A binder for this site on a Streptomyces phosphotransferase family enzyme faces a mixed surface. Its helices, strand and loops place charged side chains next to nonpolar ones, so covering a greasy patch risks stripping water from a charge without offering it a partner.

Target sequence: MARWLAAEGFPASRLVGGLEQPFLIDGHPVTFWRLIVEGDRKATYAELGGVLSDLHSMTVPTGLELPAFDPFGKQELRISKAPIPDDDRVFLRKRWQELRGQFEELRFETPKGPVHGDAHVQNLMVNDRDEVILIDFEAFCFDHPEWDLMVTAVEHYSLGWQTDEQYADFVRAYGRDLYDWHGYDTLRRLQEFGMTTWLMQNVQENEETAAEYRRRIAGLRNDDAPRDWRPW

Starting nanobody (VHH): EVQLVESGGGLVQPGGSLRLSCTASGMIDNIRAMGWYRQAPGNQRELAATIKFDGSTFYADSVKGRFTISRDKNTVYLQMNSLKPEDTAVYYCHLRELLEIGVTKYYWGQGTQVTVSS

Structure prediction before any mutation:
Amino acid sequence: MARWLAAEGFPASRLVGGLEQPFLIDGHPVTFWRLIVEGDRKATYAELGGVLSDLHSMTVPTGLELPAFDPFGKQELRISKAPIPDDDRVFLRKRWQELRGQFEELRFETPKGPVHGDAHVQNLMVNDRDEVILIDFEAFCFDHPEWDLMVTAVEHYSLGWQTDEQYADFVRAYGRDLYDWHGYDTLRRLQEFGMTTWLMQNVQENEETAAEYRRRIAGLRNDDAPRDWRPW
Amino acid sequence: EVQLVESGGGLVQPGGSLRLSCTASGMIDNIRAMGWYRQAPGNQRELAATIKFDGSTFYADSVKGRFTISRDKNTVYLQMNSLKPEDTAVYYCHLRELLEIGVTKYYWGQGTQVTVSS
């Protein structure tokens, strides 16, 4: 997966990951990439909301085929290979099938369109010209915009990683709060599941990772348990 | 070079009204949103109101029903009614331009002071 980076201050095209390039412009293939020279500040949640609002309002070019969002594609491999107790592996397989059933019952109210697929504030960079740049398009897809709202909403409502003002800035800039949609809890469970299975791949690296995994798996076993999870 | 030119700030009594305006000068190709942020002393800058390219509007809960945002081409207006002391802040005009897929630029005015005091 090619993603881009920081570089000199001359004009350049950015290679947009997750999109098939080259694009066709007037029948000619065009490939875009840009060298990114990082500035001194981090992007804000208002900037994340604005960038995603712009992305989701775009029309995918005729002839560009994008995959659907796949929230389950990596999970079978993670569950089978992770160095976790067998009791946890059995639980995770059962939970994964339950979540698949809940997902199949979702009714999205929004039309499909371009979706980043891994939208969080750490995938924004601010360059030395104060331009806000969305990066890491490896998961770019054609699906419902709710997938790009999931991470930020779950980090706020379930995990408490954002202040009320940070999340309010995101909602105001984007124009919608995912929490008001009936599908929020299904997406929360999917996101929390994915965060746990991602971490469990590394539980043998140190005790801090193993302790965090135990916290997260306990939370998956009890949907009502407090989420005292740490950013990793 | 793009500049945002603001006007309409000032001192007003509680319950009063002000109308802010902001005009974008220069060459801007793809305006996606215009709006107003505000910053009270000791606080972080917060969005007060915004209007998108499709005419949709958003307001902070603290101003909803009292403030009205509108846009005419490259000029954005904020009608501020029933002003309260907690509305005292520097109001910054804000414009979001789409440069290319996944790349945006924000433009900010220098700010205009609104003071609501008896």
């Amino acid at each position: 997966m090619a993603r881009w980076l920081a570089a000199e201050g001359f004009p350049a095209s950015r290679l947009v990951g997750g999109l098939e390039q080259p694009f066709l412009i007037d029948g000619h293939p065009v490939t875009f990439w840009r060298l990114i020279v990082e500035g001194d500040r981090k992007a804000t949640y208002a900037e994340l909301g604005g960038v995603l609002s712009d992305l989701h309002s775009m029309t995918v070019p005729t002839g560009l085929e994008l995959p659907a969002f796949d929230p389950f594609g990596k999970q079978e491999l993670r569950i089978s290979k992770a160095p976790i107790p067998d009791d946890d592996r059995v639980f995770l397989r059962k939970r994964w099938q339950e979540l698949r059933g809940q997902f199949e019952e979702l009714r999205f109210e929004t039309p499909k369109g371009p979706v980043h697929g891994d939208a969080h504030v750490q995938n924004l960079m601010v360059n030395d010209r104060d331009e806000v740049i969305l990066i890491d398009f490896e998961a770019f897809c054609f699906d419902h915009p709710e997938w790009d709202l999931m991470v930020t909403a779950v980090e706020h409502y379930s995990l408490g990683w954002q202040t009320d003002e940070q999340y309010a800035d995101f909602v105001r800039a984007y124009g919608r709060d995912l929490y008001d949609w009936h599908g929020y809890d299904t997406l929360r469970r999917l996101q929390e599941f994915g965060m746990t299975t991602w971490l469990m791949q590394n539980v043998q690296e140190n005790e801090e990772t193993a302790a965090e995994y135990r916290r997260r798996i306990a939370g998956l076993r009890n949907d009502d348990a407090p989420r005292d999870w740490r950013p990793w | 070079e793009v500049q945002l030119v603001e006007s309409g700030g000032g001192l007003v009594q509680p319950g009063g009204s002000l109308r802010l305006s902001c005009t974008a000068s220069g060459m801007i190709d793809n305006i996606r949103a215009m709006g107003w942020y505000r910053q009270a002393p000791g606080n972080q800058r917060e969005l007060a109101a915004t209007i998108k390219f499709d005419g949709s509007t958003f307001y902070a809960d603290s101003v909803k029903g009292r403030f009205t945002i509108s846009r005419d081409k490259n000029t954005v207006y904020l009608q501020m009614n029933s002003l309260k002391p907690e509305d005292t802040a520097v109001y910054y005009c804000h414009l979001r331009e789409l440069l290319e897929i996944g790349v945006t630029k924000y433009y900010w005015g220098q700010g205009t002071q609104v003071t609501v005091s008896s």

All structures and binding outcomes here were computed by a model, not measured. Residues are numbered sequentially along each chain, not by an antibody scheme. Each mutant was made from the running best and compared with it.

## Mutant 1

Our model estimated that L99N/G102D greatly diminished binding. In the binder's CDR3, Leu99 had rested against target Glu131, and Gly102 had formed a backbone hydrogen bond with target Leu134. The mutant could not be placed reliably, leaving the role of each new polar side chain unclear.

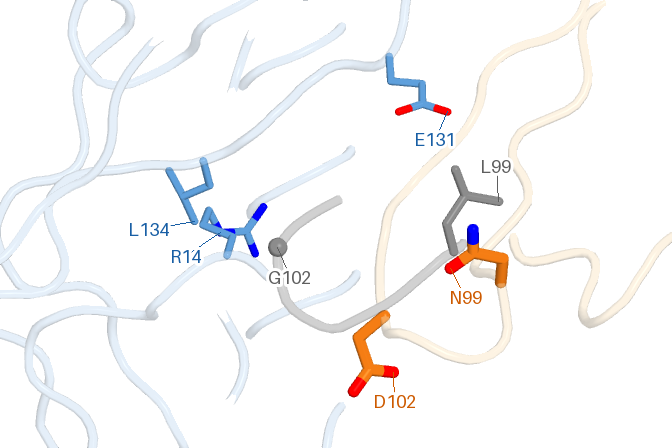
L99N/G102D laid onto the earlier pose, with old side chains gray, new ones orange, and target Arg14, Glu131 and Leu134 blue. Only one of the repeated predictions is pictured each time, with dashes for its possible hydrogen bonds; the text goes by what most predictions agree on, which may be fewer bonds.

## Mutant 2

R32N/G102Y: a far worse binder, by prediction. Arg32 in CDR1 had made a salt bridge with target Asp54 and a hydrogen bond to target Ser57. Neutral asparagine cannot keep that bridge, but tyrosine at 102 may also have fitted poorly. No dependable pose emerged.

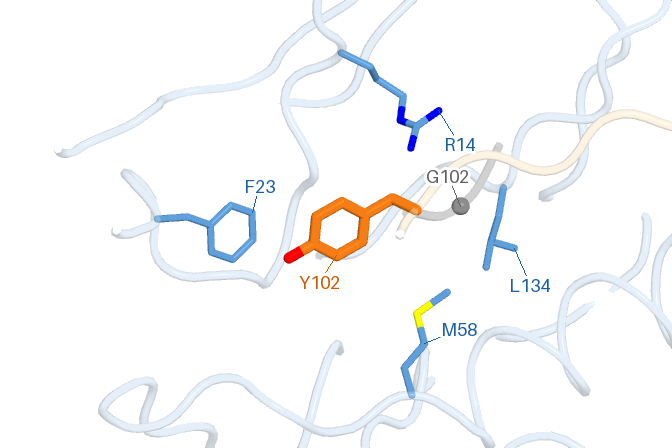
G102Y laid onto the earlier pose, near target Phe23, Met58 and Leu134.

## Mutant 3

For this binder, R96D/E100M hindered predicted binding. Two CDR3 salt bridges had joined Arg96 to target Asp54 and Glu100 to target Arg34. Reversing the charge at 96 could set two acids against each other, though the pose was uncertain and both positions changed together.

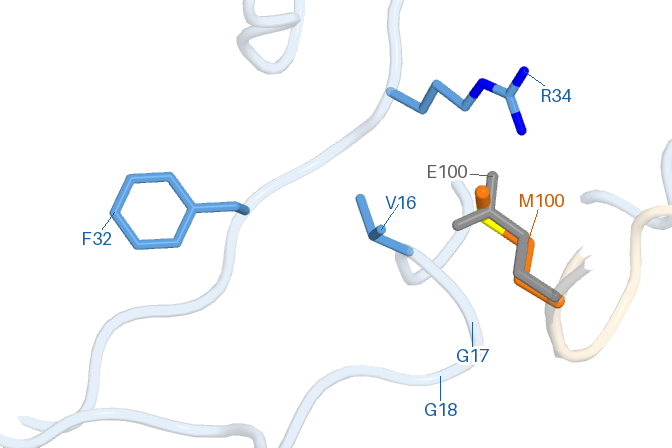
E100M near target Val16, Phe32 and Arg34.

## Mutant 4

As a result of G102L, predicted affinity toward the target fell. The binder's glycine had bonded to target Leu134 through its backbone, which leucine could do in principle. The added side chain may have been awkward in this loop, but there was no trustworthy pose to show how.

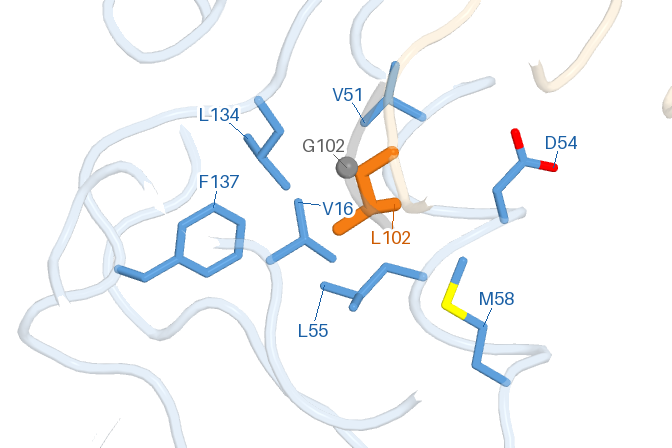
G102L near target Met58, Leu134 and Phe137.

## Mutant 5

F53S/T104R sharply weakened modelled binding. Phe53 in CDR2 had lain against target Ser57, while the backbone of Thr104 in CDR3 paired with target Val132. The mutant's placement was unresolved, and either the lost ring or the long, charged arginine could have been responsible.

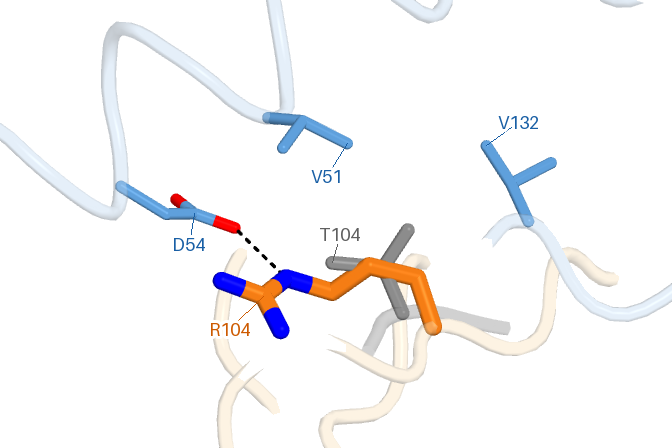
T104R near target Val51, Asp54 and Val132.

## Mutant 6

Our model estimated that E100G left binding about the same. The binder gave up its salt bridge to target Arg34, and glycine made no lasting contact. The bridge apparently added little, as often happens when water competes for both charges. The substitution was not kept.

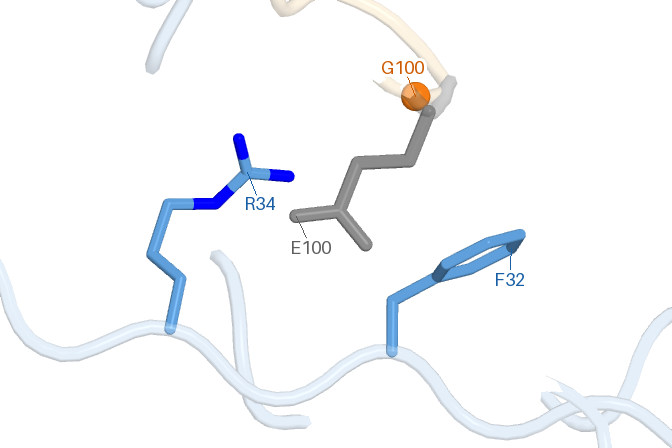
E100G near target Phe32 and Arg34.

## Mutant 7

L99M: a worse binder in the model. The binder's leucine had packed against target Glu131, whereas the mutant had no reliable pose. Both side chains are nonpolar and similar in size, so leucine's branched, less flexible shape may matter here.

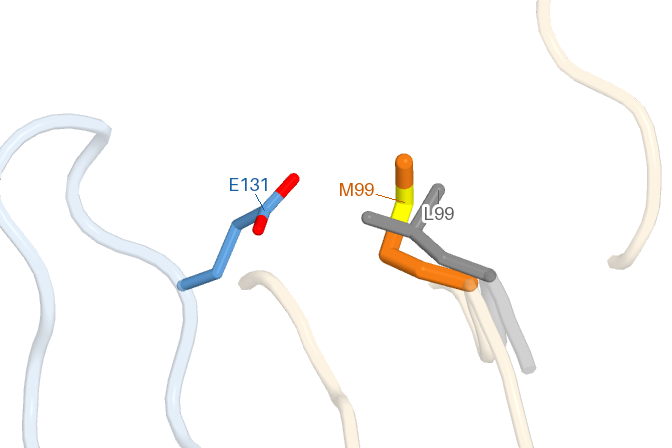
L99M beside target Glu131.

## Mutant 8

For this binder, V103I/Y106H was predicted to be roughly binding-neutral. Both CDR3 positions kept their partners, 103 against target Ile133 and 106 against target Glu47, which may explain the tolerance. Binder Ile101 also gained contact with target Leu55, without net benefit. The starting design remained the running best.

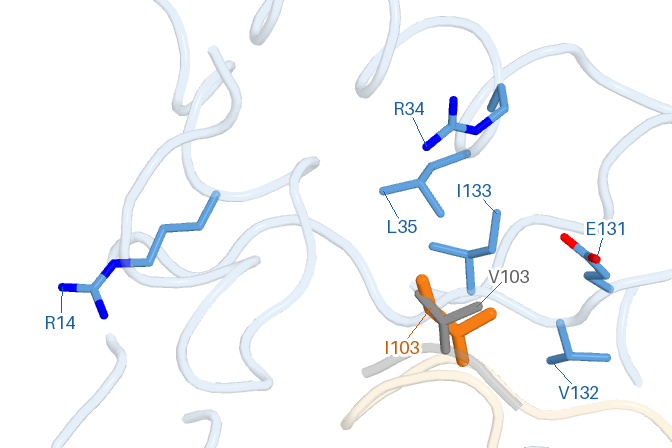
V103I near target Glu131, Val132 and Ile133.

## Mutant 9

As a result of F58G/L98F, computed affinity declined. Phe58 in CDR2 had covered target Gly175, and Leu98 in CDR3 had only grazed target Met58. Removing one ring could leave a gap and adding another could cause crowding, but the pose was too uncertain to tell.

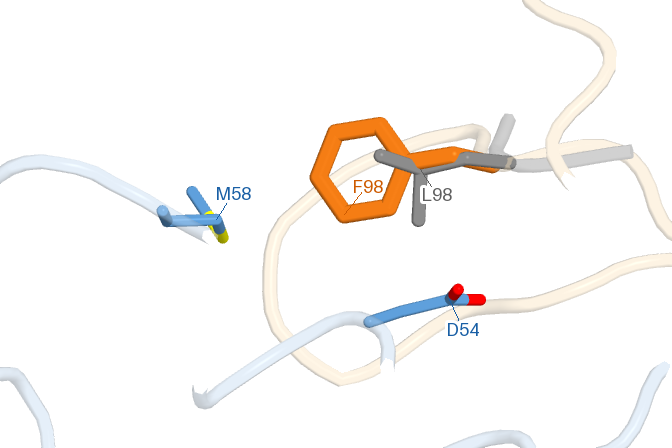
L98F near target Asp54 and Met58.

## Mutant 10

T104I improved predicted binding. The binder kept its backbone hydrogen bond with target Val132, and isoleucine added packing against target Glu47, Val51 and Val132. Isoleucine is beta-branched like threonine but has an ethyl group in place of the hydroxyl, so it probably preserved the strand pairing while burying more nonpolar surface. Binder Arg96 lost its hydrogen bond to the backbone of target Gly50, evidently an affordable cost. This mutant became the running best.

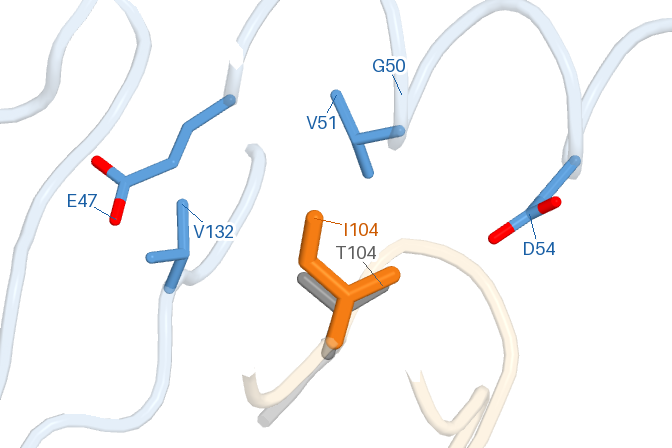
T104I among target Glu47, Val51 and Val132.

## Mutant 11

Our model estimated that R32K/K52M diminished binding. Binder Lys32 still touched target Asp54, but lacked arginine's salt bridge and its hydrogen bond to target Ser57. In CDR2, Lys52 had donated hydrogen bonds to target Ser53 and the backbone of target Tyr174, whereas methionine merely brushed target Ala173. These losses probably outweighed the restored bond from binder Arg96 to target Gly50, and both substitutions were dropped.

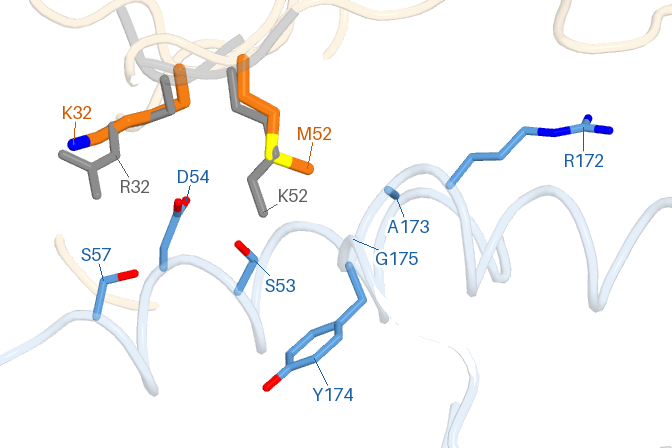
R32K/K52M near target Ser53, Asp54, Ser57 and Tyr174.

## Mutant 12

E97Q/I104W: a better binder, by prediction, and the new running best. Binder Trp104 kept the backbone bond with target Val132, packed against target Val51 and Asp54, and hydrogen-bonded to that aspartate. An indole offers a broad nonpolar face and an NH donor, a plausible match for a valine beside an acid.

Nearby, binder Val103 gained contact with target Glu131, while binder Tyr106 reached target Val132 and bonded to the backbone of target Glu47. Position 97 in CDR3 had no persistent target contact before or after, so the contacts point toward tryptophan, although its effect was not isolated.

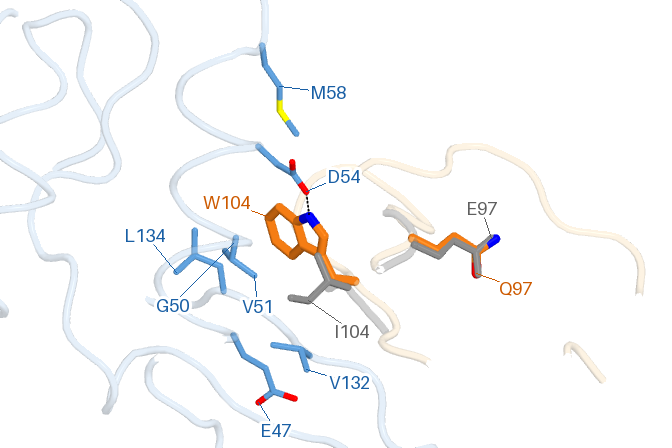
E97Q/I104W with target Val51, Asp54 and Val132.

## Mutant 13

For this binder, Y106N hindered modelled binding. Asparagine still hydrogen-bonded to target Glu47, but the ring's packing against target Glu47 and Val132 disappeared. A new contact between binder Trp104 and target Leu134 did not compensate, suggesting that the aromatic surface mattered. Tyrosine stayed.

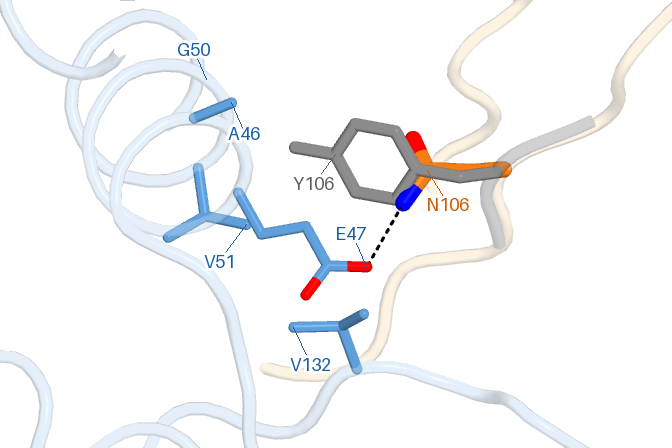
Y106N near target Glu47 and Val132.

## Mutant 14

As a result of K105Y/Y106H, predicted affinity dropped steeply. Lys105 in CDR3 had hydrogen-bonded to the backbone of target Arg129, and binder Tyr106 had engaged target Glu47 and Val132. No credible pose remained. Histidine's earlier tolerance casts suspicion on K105Y, but Tyr106 had since gained contacts and may have become harder to replace.

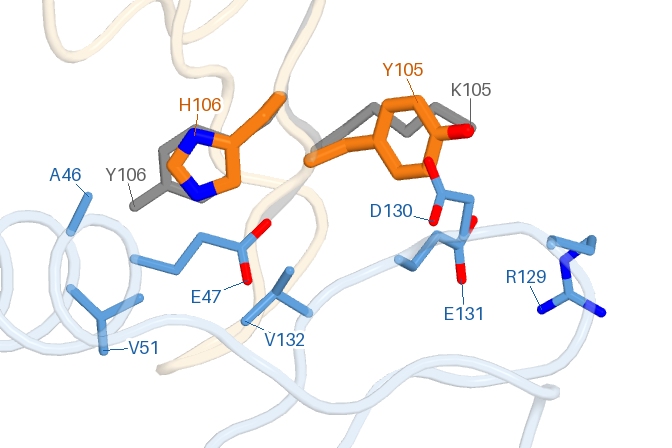
K105Y/Y106H laid onto the earlier pose, near target Glu47, Arg129 and Val132.

## Mutant 15

F58N/G102I improved predicted binding, and both substitutions were kept. Binder Asn58 retained contact with target Gly175 and added target Arg172. Binder Ile102 preserved the backbone bond with target Leu134 while reaching target Phe10 and Phe137, and binder Trp104 gained packing against target Leu134.

Aspartate, tyrosine and even leucine at 102 had all appeared in mutants predicted to bind worse. Isoleucine's beta-branching may suit this strand-like stretch better, but Asn58 or the previously acquired Gln97 and Trp104 could also explain the difference.

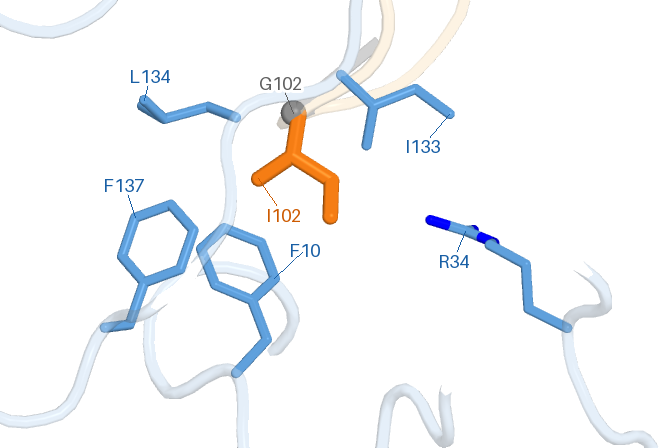
G102I near target Phe10, Leu134 and Phe137.

## What the predictions favor

The overall best design carried F58N/E97Q/G102I/T104W and was predicted to bind far better than the start, with a confidently modelled interface.

Final sequence: EVQLVESGGGLVQPGGSLRLSCTASGMIDNIRAMGWYRQAPGNQRELAATIKFDGSTNYADSVKGRFTISRDKNTVYLQMNSLKPEDTAVYYCHLRQLLEIIVWKYYWGQGTQVTVSS

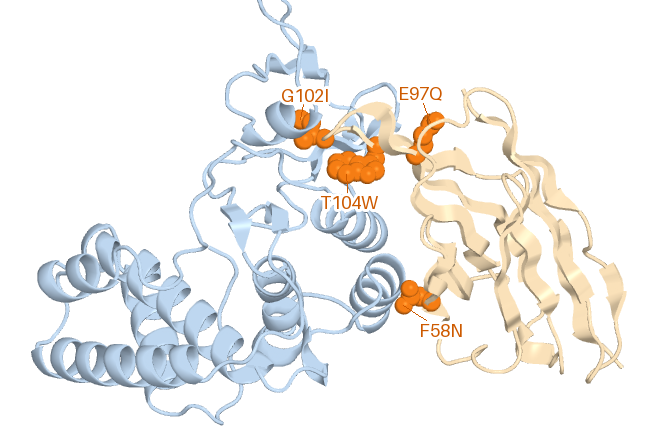
The final complex, with the target pale blue, the binder pale orange and side chains that differ from the start as orange spheres.

The predictions favor a CDR3 that pairs its backbone with target Leu134 and Val132 through positions 102 and 104, then fills the neighboring surface with side chains. At 104, isoleucine improved on threonine, and the best designs had tryptophan, which combined packing with a hydrogen bond. At 102, isoleucine reached the target's phenylalanines, though it was tried only alongside other changes.

Around that core, the model favors a binder with leucine at 99, a branched nonpolar residue at 103, lysine at 105 and an aromatic ring at 106. It also favors keeping Arg32, Lys52 and Arg96 as partners for the target helix bearing Ser53, Asp54 and Ser57, although the evidence for all these basic residues came from double mutants. Binder Glu100 was dispensable in the starting design, and position 58 did not require a ring.

The changes to avoid, by prediction, are those that strip polar partners from that helix or remove the ring at 106. Similar side chains should not be assumed interchangeable either: methionine did not stand in for binder Leu99, and lysine did not reproduce the bonds of binder Arg32.